The target is the D-alanyl carrier protein of Bacillus mycoides.

Target sequence: MAEFKEQVLDILEEVCENDIVKENLDVQLFEEGILDSFAVVSLLVEFQERLEIEVSISDFDRDEWATPNMVIKKLEEIR

Starting nanobody, numbered sequentially along the chain like the target: QVQLVESGGGPVEAGGSLRLSCAASGRTLENYLVAWFRQAPGKEREFLSVLRPALGPPSIADSVKGRFTMSRDPAKITVYLQMNGLKPEDTAVYYCAARRYVYRGGEERLGGLVDWGQGTQVTVSS

All structures and effects on binding described here are computational predictions, not measurements.

The first step makes L110T+G111R in CDR3, and relative to the starting design the variant is predicted to bind far worse. Leu110 rests against the target's Glu46, whereas the shorter Thr110 finds no lasting partner. Arg111 only grazes the target's Glu14 and Glu17, without forming a salt bridge, and the binder's Val50 loses its contact with target Val45. The mutations arrive together, so the cost cannot be assigned to either one.

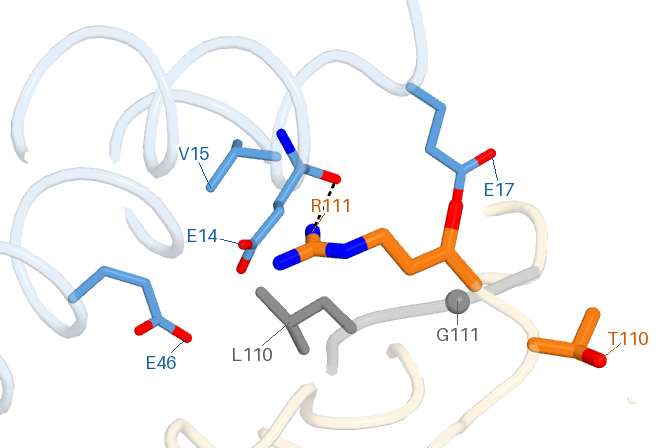
L110T+G111R near target Glu14, Val15, Glu17 and Glu46, with the old binder overlaid on the new pose, old side chains in gray, new ones in orange and target residues in blue. In every panel, a dashed line is a polar contact in that particular model; the text counts only contacts that most of the models share.

For the A98P variant, predicted affinity falls steeply. Ala98, at the base of CDR3, only brushes the target's Phe38, yet with proline there the complex cannot be modelled with confidence. Proline restricts the backbone and removes an amide hydrogen, which may disturb the placement of the neighboring binder residues.

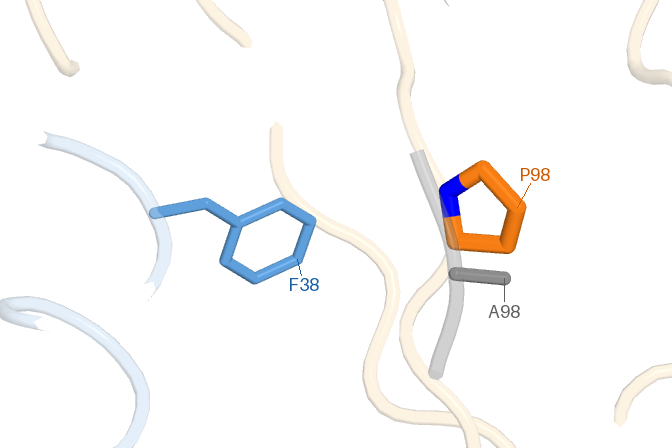
A98P beside target Phe38.

The binder is next changed by G112D, and the expected result is weaker binding. Gly112 in CDR3 forms a backbone hydrogen bond to the target's Glu17. Asp112 lies against that glutamate instead, bringing two negative charges together. Repulsion and the missing hydrogen bond are the likely costs.

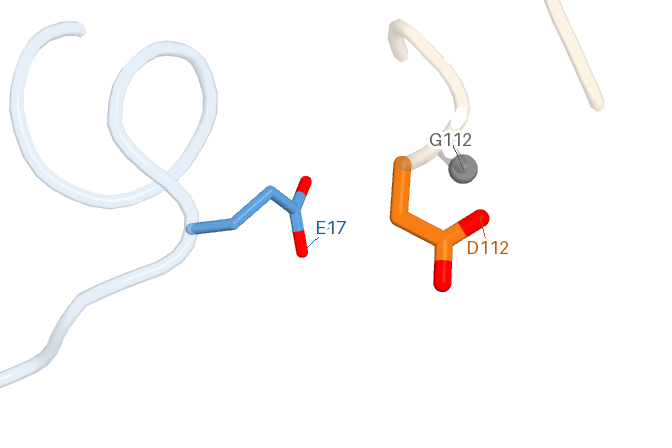
G112D beside target Glu17.

With R99Y, the prediction is a large loss of affinity. Arg99 in CDR3 does three jobs on the target: it forms a salt bridge with Glu17, hydrogen bonds to the backbone of Val15 and packs against Phe38. The tyrosine variant yields no reliable pose. An aromatic ring could in principle pack, but it cannot supply arginine's positive charge.

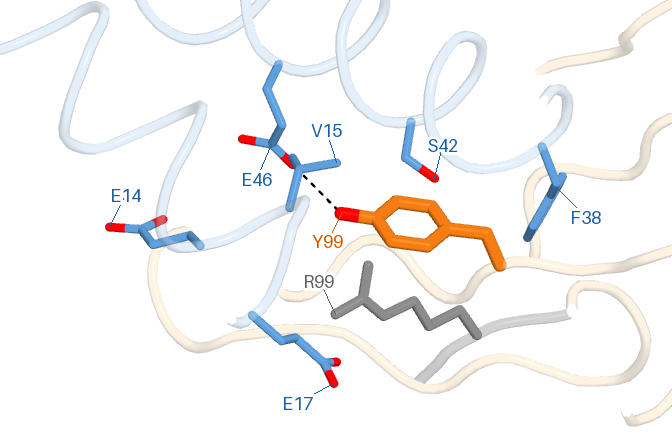
R99Y with target Glu14, Val15, Glu17, Phe38, Ser42 and Glu46.

Relative to the working design, still the starting sequence, G112Y+V114G is expected to bind about the same and is not kept. Tyr112 preserves the backbone hydrogen bond to target Glu17, so that bond does not require glycine. Gly114 gives up most of valine's contact with target Phe38, and the binder's Arg99 loses its salt bridge to Glu17. The contacts do not explain why these losses cost so little.

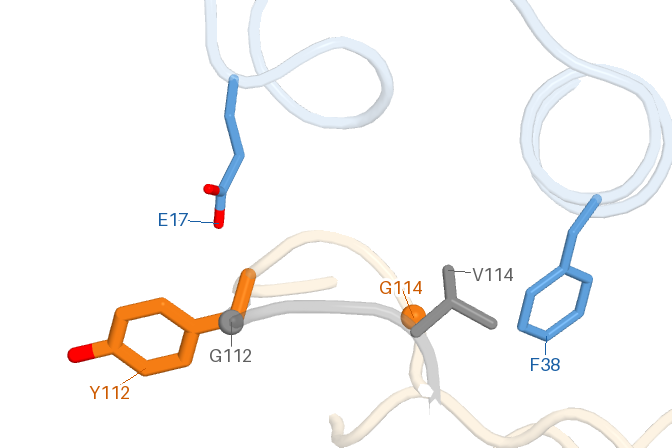
G112Y+V114G with target Glu17 and Phe38.

For G111K, computed affinity falls. Like the glycine it replaces, Lys111 makes only glancing contact with target Glu17, and a new hydrogen bond from the binder's Asp62 to target Ser58 does not rescue the variant. The cause of the decline is unclear, but placing a positive residue near an acidic one does not guarantee a salt bridge.

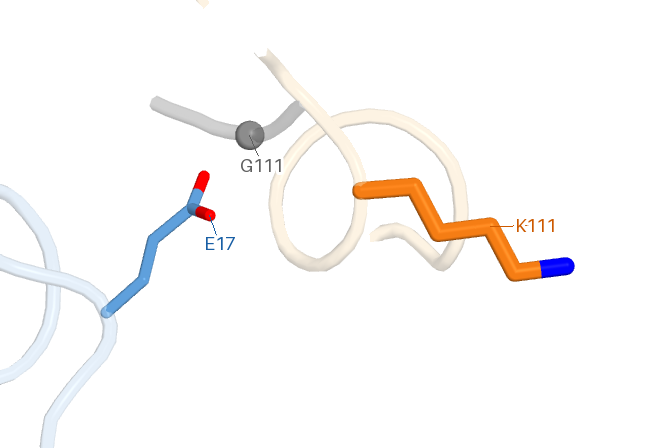
G111K near target Glu17, with the old binder overlaid on the new pose.

The next step introduces E107R, and modelled binding improves. Glu107 in CDR3 sits close to the target's Glu14, a pairing of like charges. Arg107 turns this into a salt bridge, which plausibly outweighs its own unfavorable proximity to target Arg50. Reversing a charge can remove a repulsion and add an attraction in one move. E107R enters the working design.

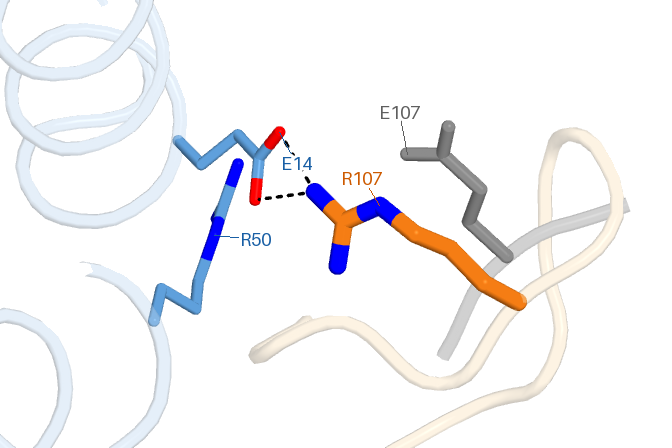
E107R with target Glu14 and Arg50.

For R109Q+V114L, the predicted outcome is a large loss of affinity. Neutral Gln109 still lies against target Glu14 but lacks the salt bridge that Arg109 makes, while Leu114 fails to keep valine's contact with target Phe38. New packing, of binder Arg99 on target Val15 and binder Leu113 on Phe38, does not compensate. Since an earlier variant tolerates glycine at 114, the lost salt bridge is a reasonable suspect, although this pair does not isolate it.

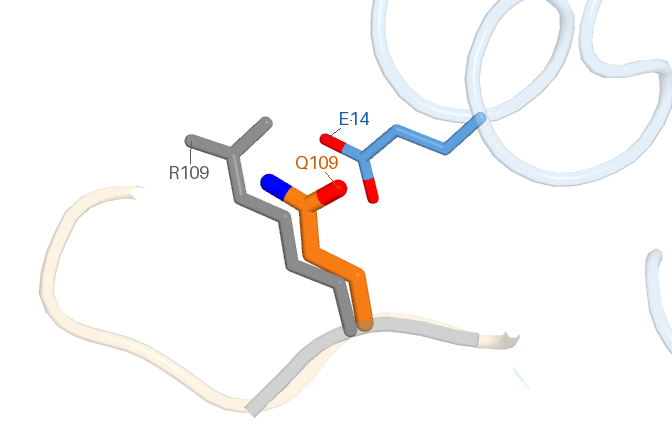
R109Q beside target Glu14.

Relative to the working design, P58R+E108P is predicted to bind better. Neither Pro58 in CDR2 nor Glu108 in CDR3 has a steady partner on the target. Arg58 now packs against target Val45 and forms a salt bridge with Glu49, which suits a side chain with a hydrocarbon stem and a charged tip. Pro108 remains out of contact.

Elsewhere, the binder's Leu110 gains contact with target Ser42, Arg52 stops packing on Val45 and Glu49, and Tyr101 loses its hydrogen bond to Glu46. The new arginine offers the most visible explanation, but this step alone cannot divide the credit. Both mutations are carried forward.

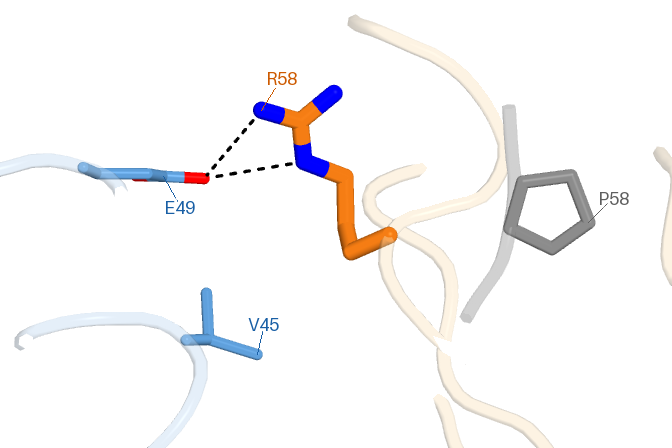
P58R with target Val45 and Glu49.

For the G111S variant, predicted affinity rises. Serine, like glycine, only skims target Glu17, so the contacts do not account for the gain. One possibility is that a small side chain steadies the loop, whereas the long lysine and arginine tried earlier are harder to accommodate. G111S joins the working design.

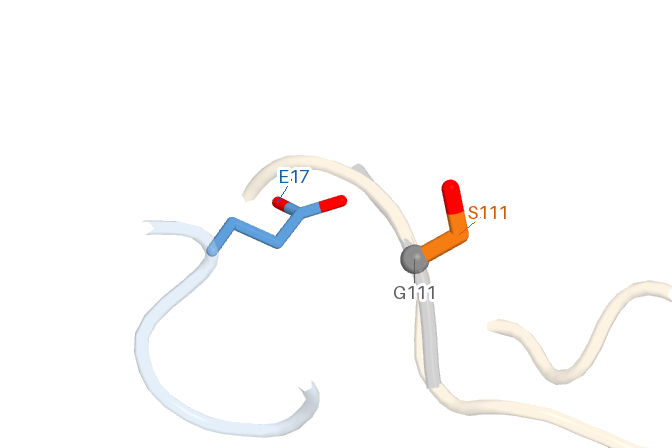
G111S near target Glu17.

The binder is then changed by R99F, and computed binding is severely impaired. As with tyrosine, no dependable pose emerges. Phenylalanine can offer neither the salt bridge to target Glu17 nor the side-chain hydrogen bond to the Val15 backbone, which suggests that hydrophobic bulk cannot stand in for Arg99.

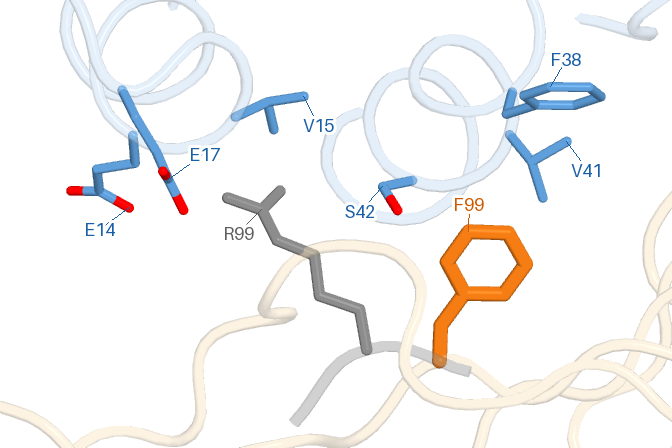
R99F with target Glu14, Val15, Glu17, Phe38, Val41 and Ser42.

With R99N, a large loss of affinity is predicted. Asn99 still packs against target Phe38 but makes neither of arginine's polar contacts. The binder's Gly112 also loses its hydrogen bond to Glu17, and Arg58 its packing on Val45, while Leu110 and Trp116 gain contacts with target Glu46 and Phe38, respectively. Taken with the aromatic variants, this suggests that position 99 needs arginine's combination of reach, charge and hydrogen bond donors.

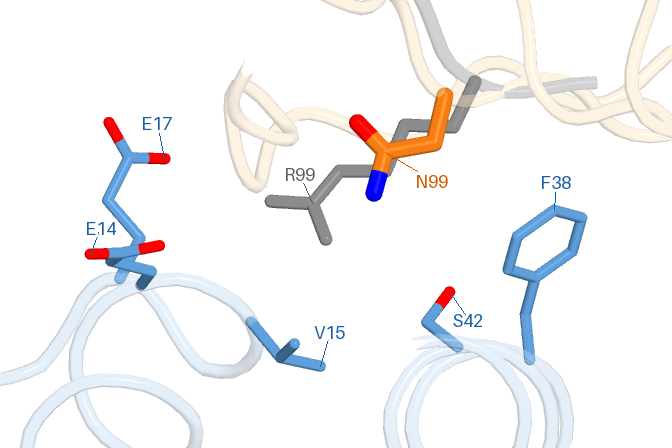
R99N with target Glu14, Val15, Glu17, Phe38 and Ser42.

Relative to the working design, R58S is predicted to bind worse. Serine at binder position 58 keeps neither the packing on target Val45 nor the salt bridge with Glu49. The binder's Arg52 returns to Val45 and Arg109 packs on target Glu14, without making up the difference. Because Pro108 stays in place, this step supports a contribution from Arg58 itself.

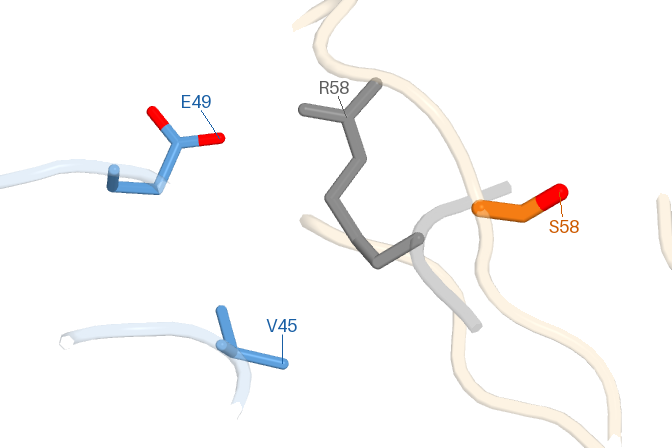
R58S with target Val45 and Glu49.

For L55R, modelled affinity falls sharply. Leu55 in CDR2 is only just in contact with target Glu49. Arg55 forms a salt bridge to it, but the binder's Arg58 loses its own, so one bridge is merely traded for another. With Arg52 also nearby, a third arginine may crowd too much positive charge around a single glutamate.

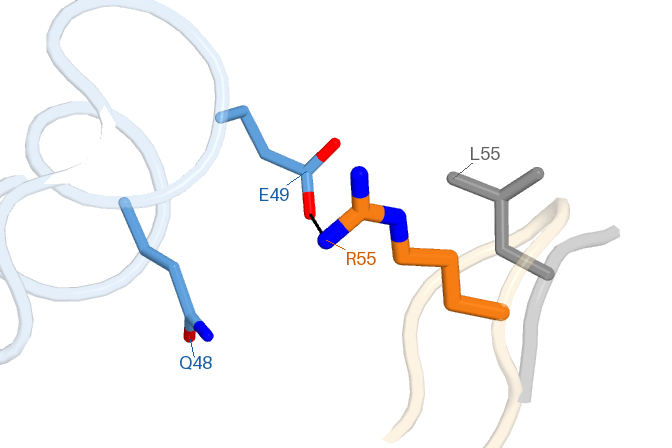
L55R with target Gln48 and Glu49.

The following step makes L33W, and the expected effect on binding is a major impairment. Leu33 in CDR1 packs against Phe38, Ser42 and Val45, along one face of a target helix. Trp33 retains only Val45, and the binder's Val50 loses its contact with that same residue. The larger ring seems too bulky for a space that leucine fills well.

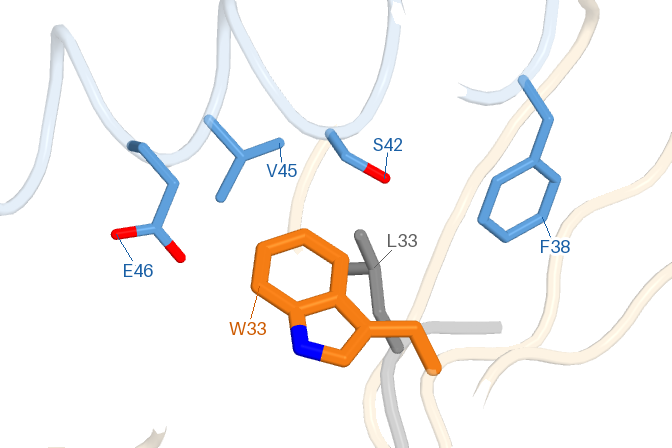
L33W with target Phe38, Ser42, Val45 and Glu46.

For L33V+V50I, the prediction is a large drop in affinity. These mutations look conservative, yet the complex no longer settles into a confident pose. Leu33 and Val50, the latter in CDR2, both contact target Val45, and Val50 also covers Val41. Shortening one side chain while lengthening the other may spoil a close fit, though their separate effects are unknown.

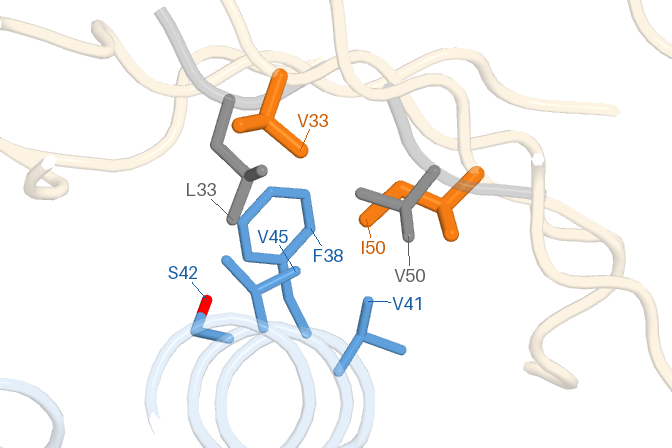
L33V+V50I with target Phe38, Val41, Ser42 and Val45.

Relative to the working design, L29F+P57I is expected to bind about the same. Binder positions 29 in CDR1 and 57 in CDR2 have no consistent contact with the target before or after mutation, which fits the neutral result. The binder's Trp116 regains contact with target Phe38 to no clear benefit, and the pair is not kept.

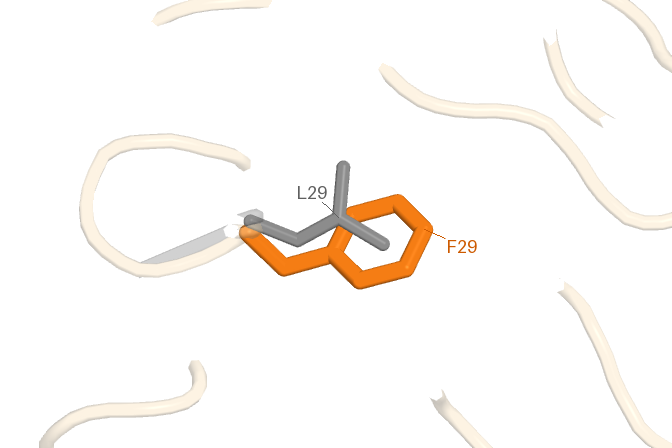
L29F, with no target residue close enough to be drawn.

For the Y101D+R107L variant, predicted affinity falls a long way. Tyr101 in CDR3 lightly touches target Val45 and Glu46, while Arg107 forms its salt bridge with Glu14, and neither replacement holds a steady contact. The binder's Asp62 also loses its hydrogen bond to target Ser58. These losses appear to outweigh a new salt bridge from binder Arg52 to target Glu46 and added contacts from Arg99 to Val15 and the Glu14 backbone. Removing a positive charge and adding a negative one probably suits this acidic surface poorly, but neither mutation is tested alone.

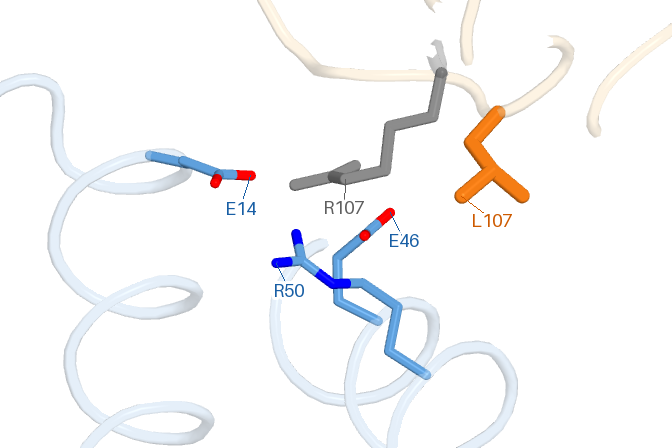
R107L with target Glu14, Glu46 and Arg50.

The best design overall carries P58R+E107R+E108P+G111S. It has a confidently modelled interface and is predicted to bind far better than the starting nanobody.

Final sequence: QVQLVESGGGPVEAGGSLRLSCAASGRTLENYLVAWFRQAPGKEREFLSVLRPALGPRSIADSVKGRFTMSRDPAKITVYLQMNGLKPEDTAVYYCAARRYVYRGGRPRLSGLVDWGQGTQVTVSS

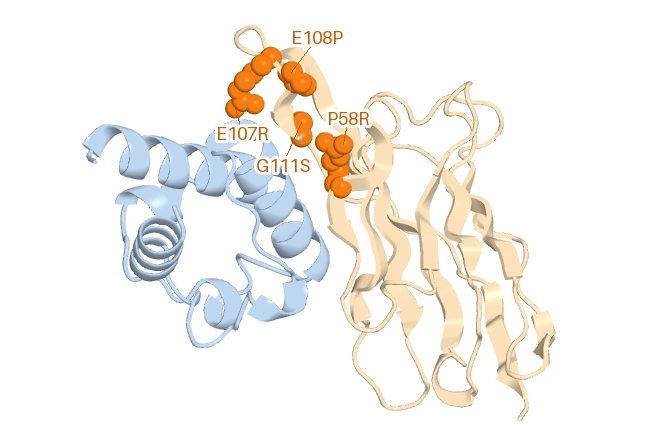
The whole final complex, with the target in pale blue, the binder in pale orange and the side chains that differ from the start as orange spheres.

For this target, the predictions favor a closely fitted hydrophobic center with positive charges at its edges. The center covers the target's Phe38, Val41 and Val45. Binder Leu33, Ala35, Phe37, Ala97 and Val114 surround Phe38, while Phe47 and Val50 meet Val41, and Leu33 and Val50 meet Val45. Leucine at 33 and valine at 50 are best kept, whereas Val114 appears less essential.

At the edges, the predictions favor arginines that reach the target's glutamates: binder Arg99 for Glu17, Arg107 and Arg109 for Glu14, and Arg52 and Arg58 for Glu49. Arg99 tolerates none of the replacements tried. Hydrogen bonds from the binder's Gly112 backbone to target Glu17 and from binder Asp62 to target Ser58 complete the interface, and a small serine is preferred at binder position 111.

The predictions disfavor acidic residues facing target Glu14 or Glu17, proline at binder position 98 and extra bulk at 33. They also disfavor positive charge that finds no partner, as at 111, or competes for one already engaged, as at 55.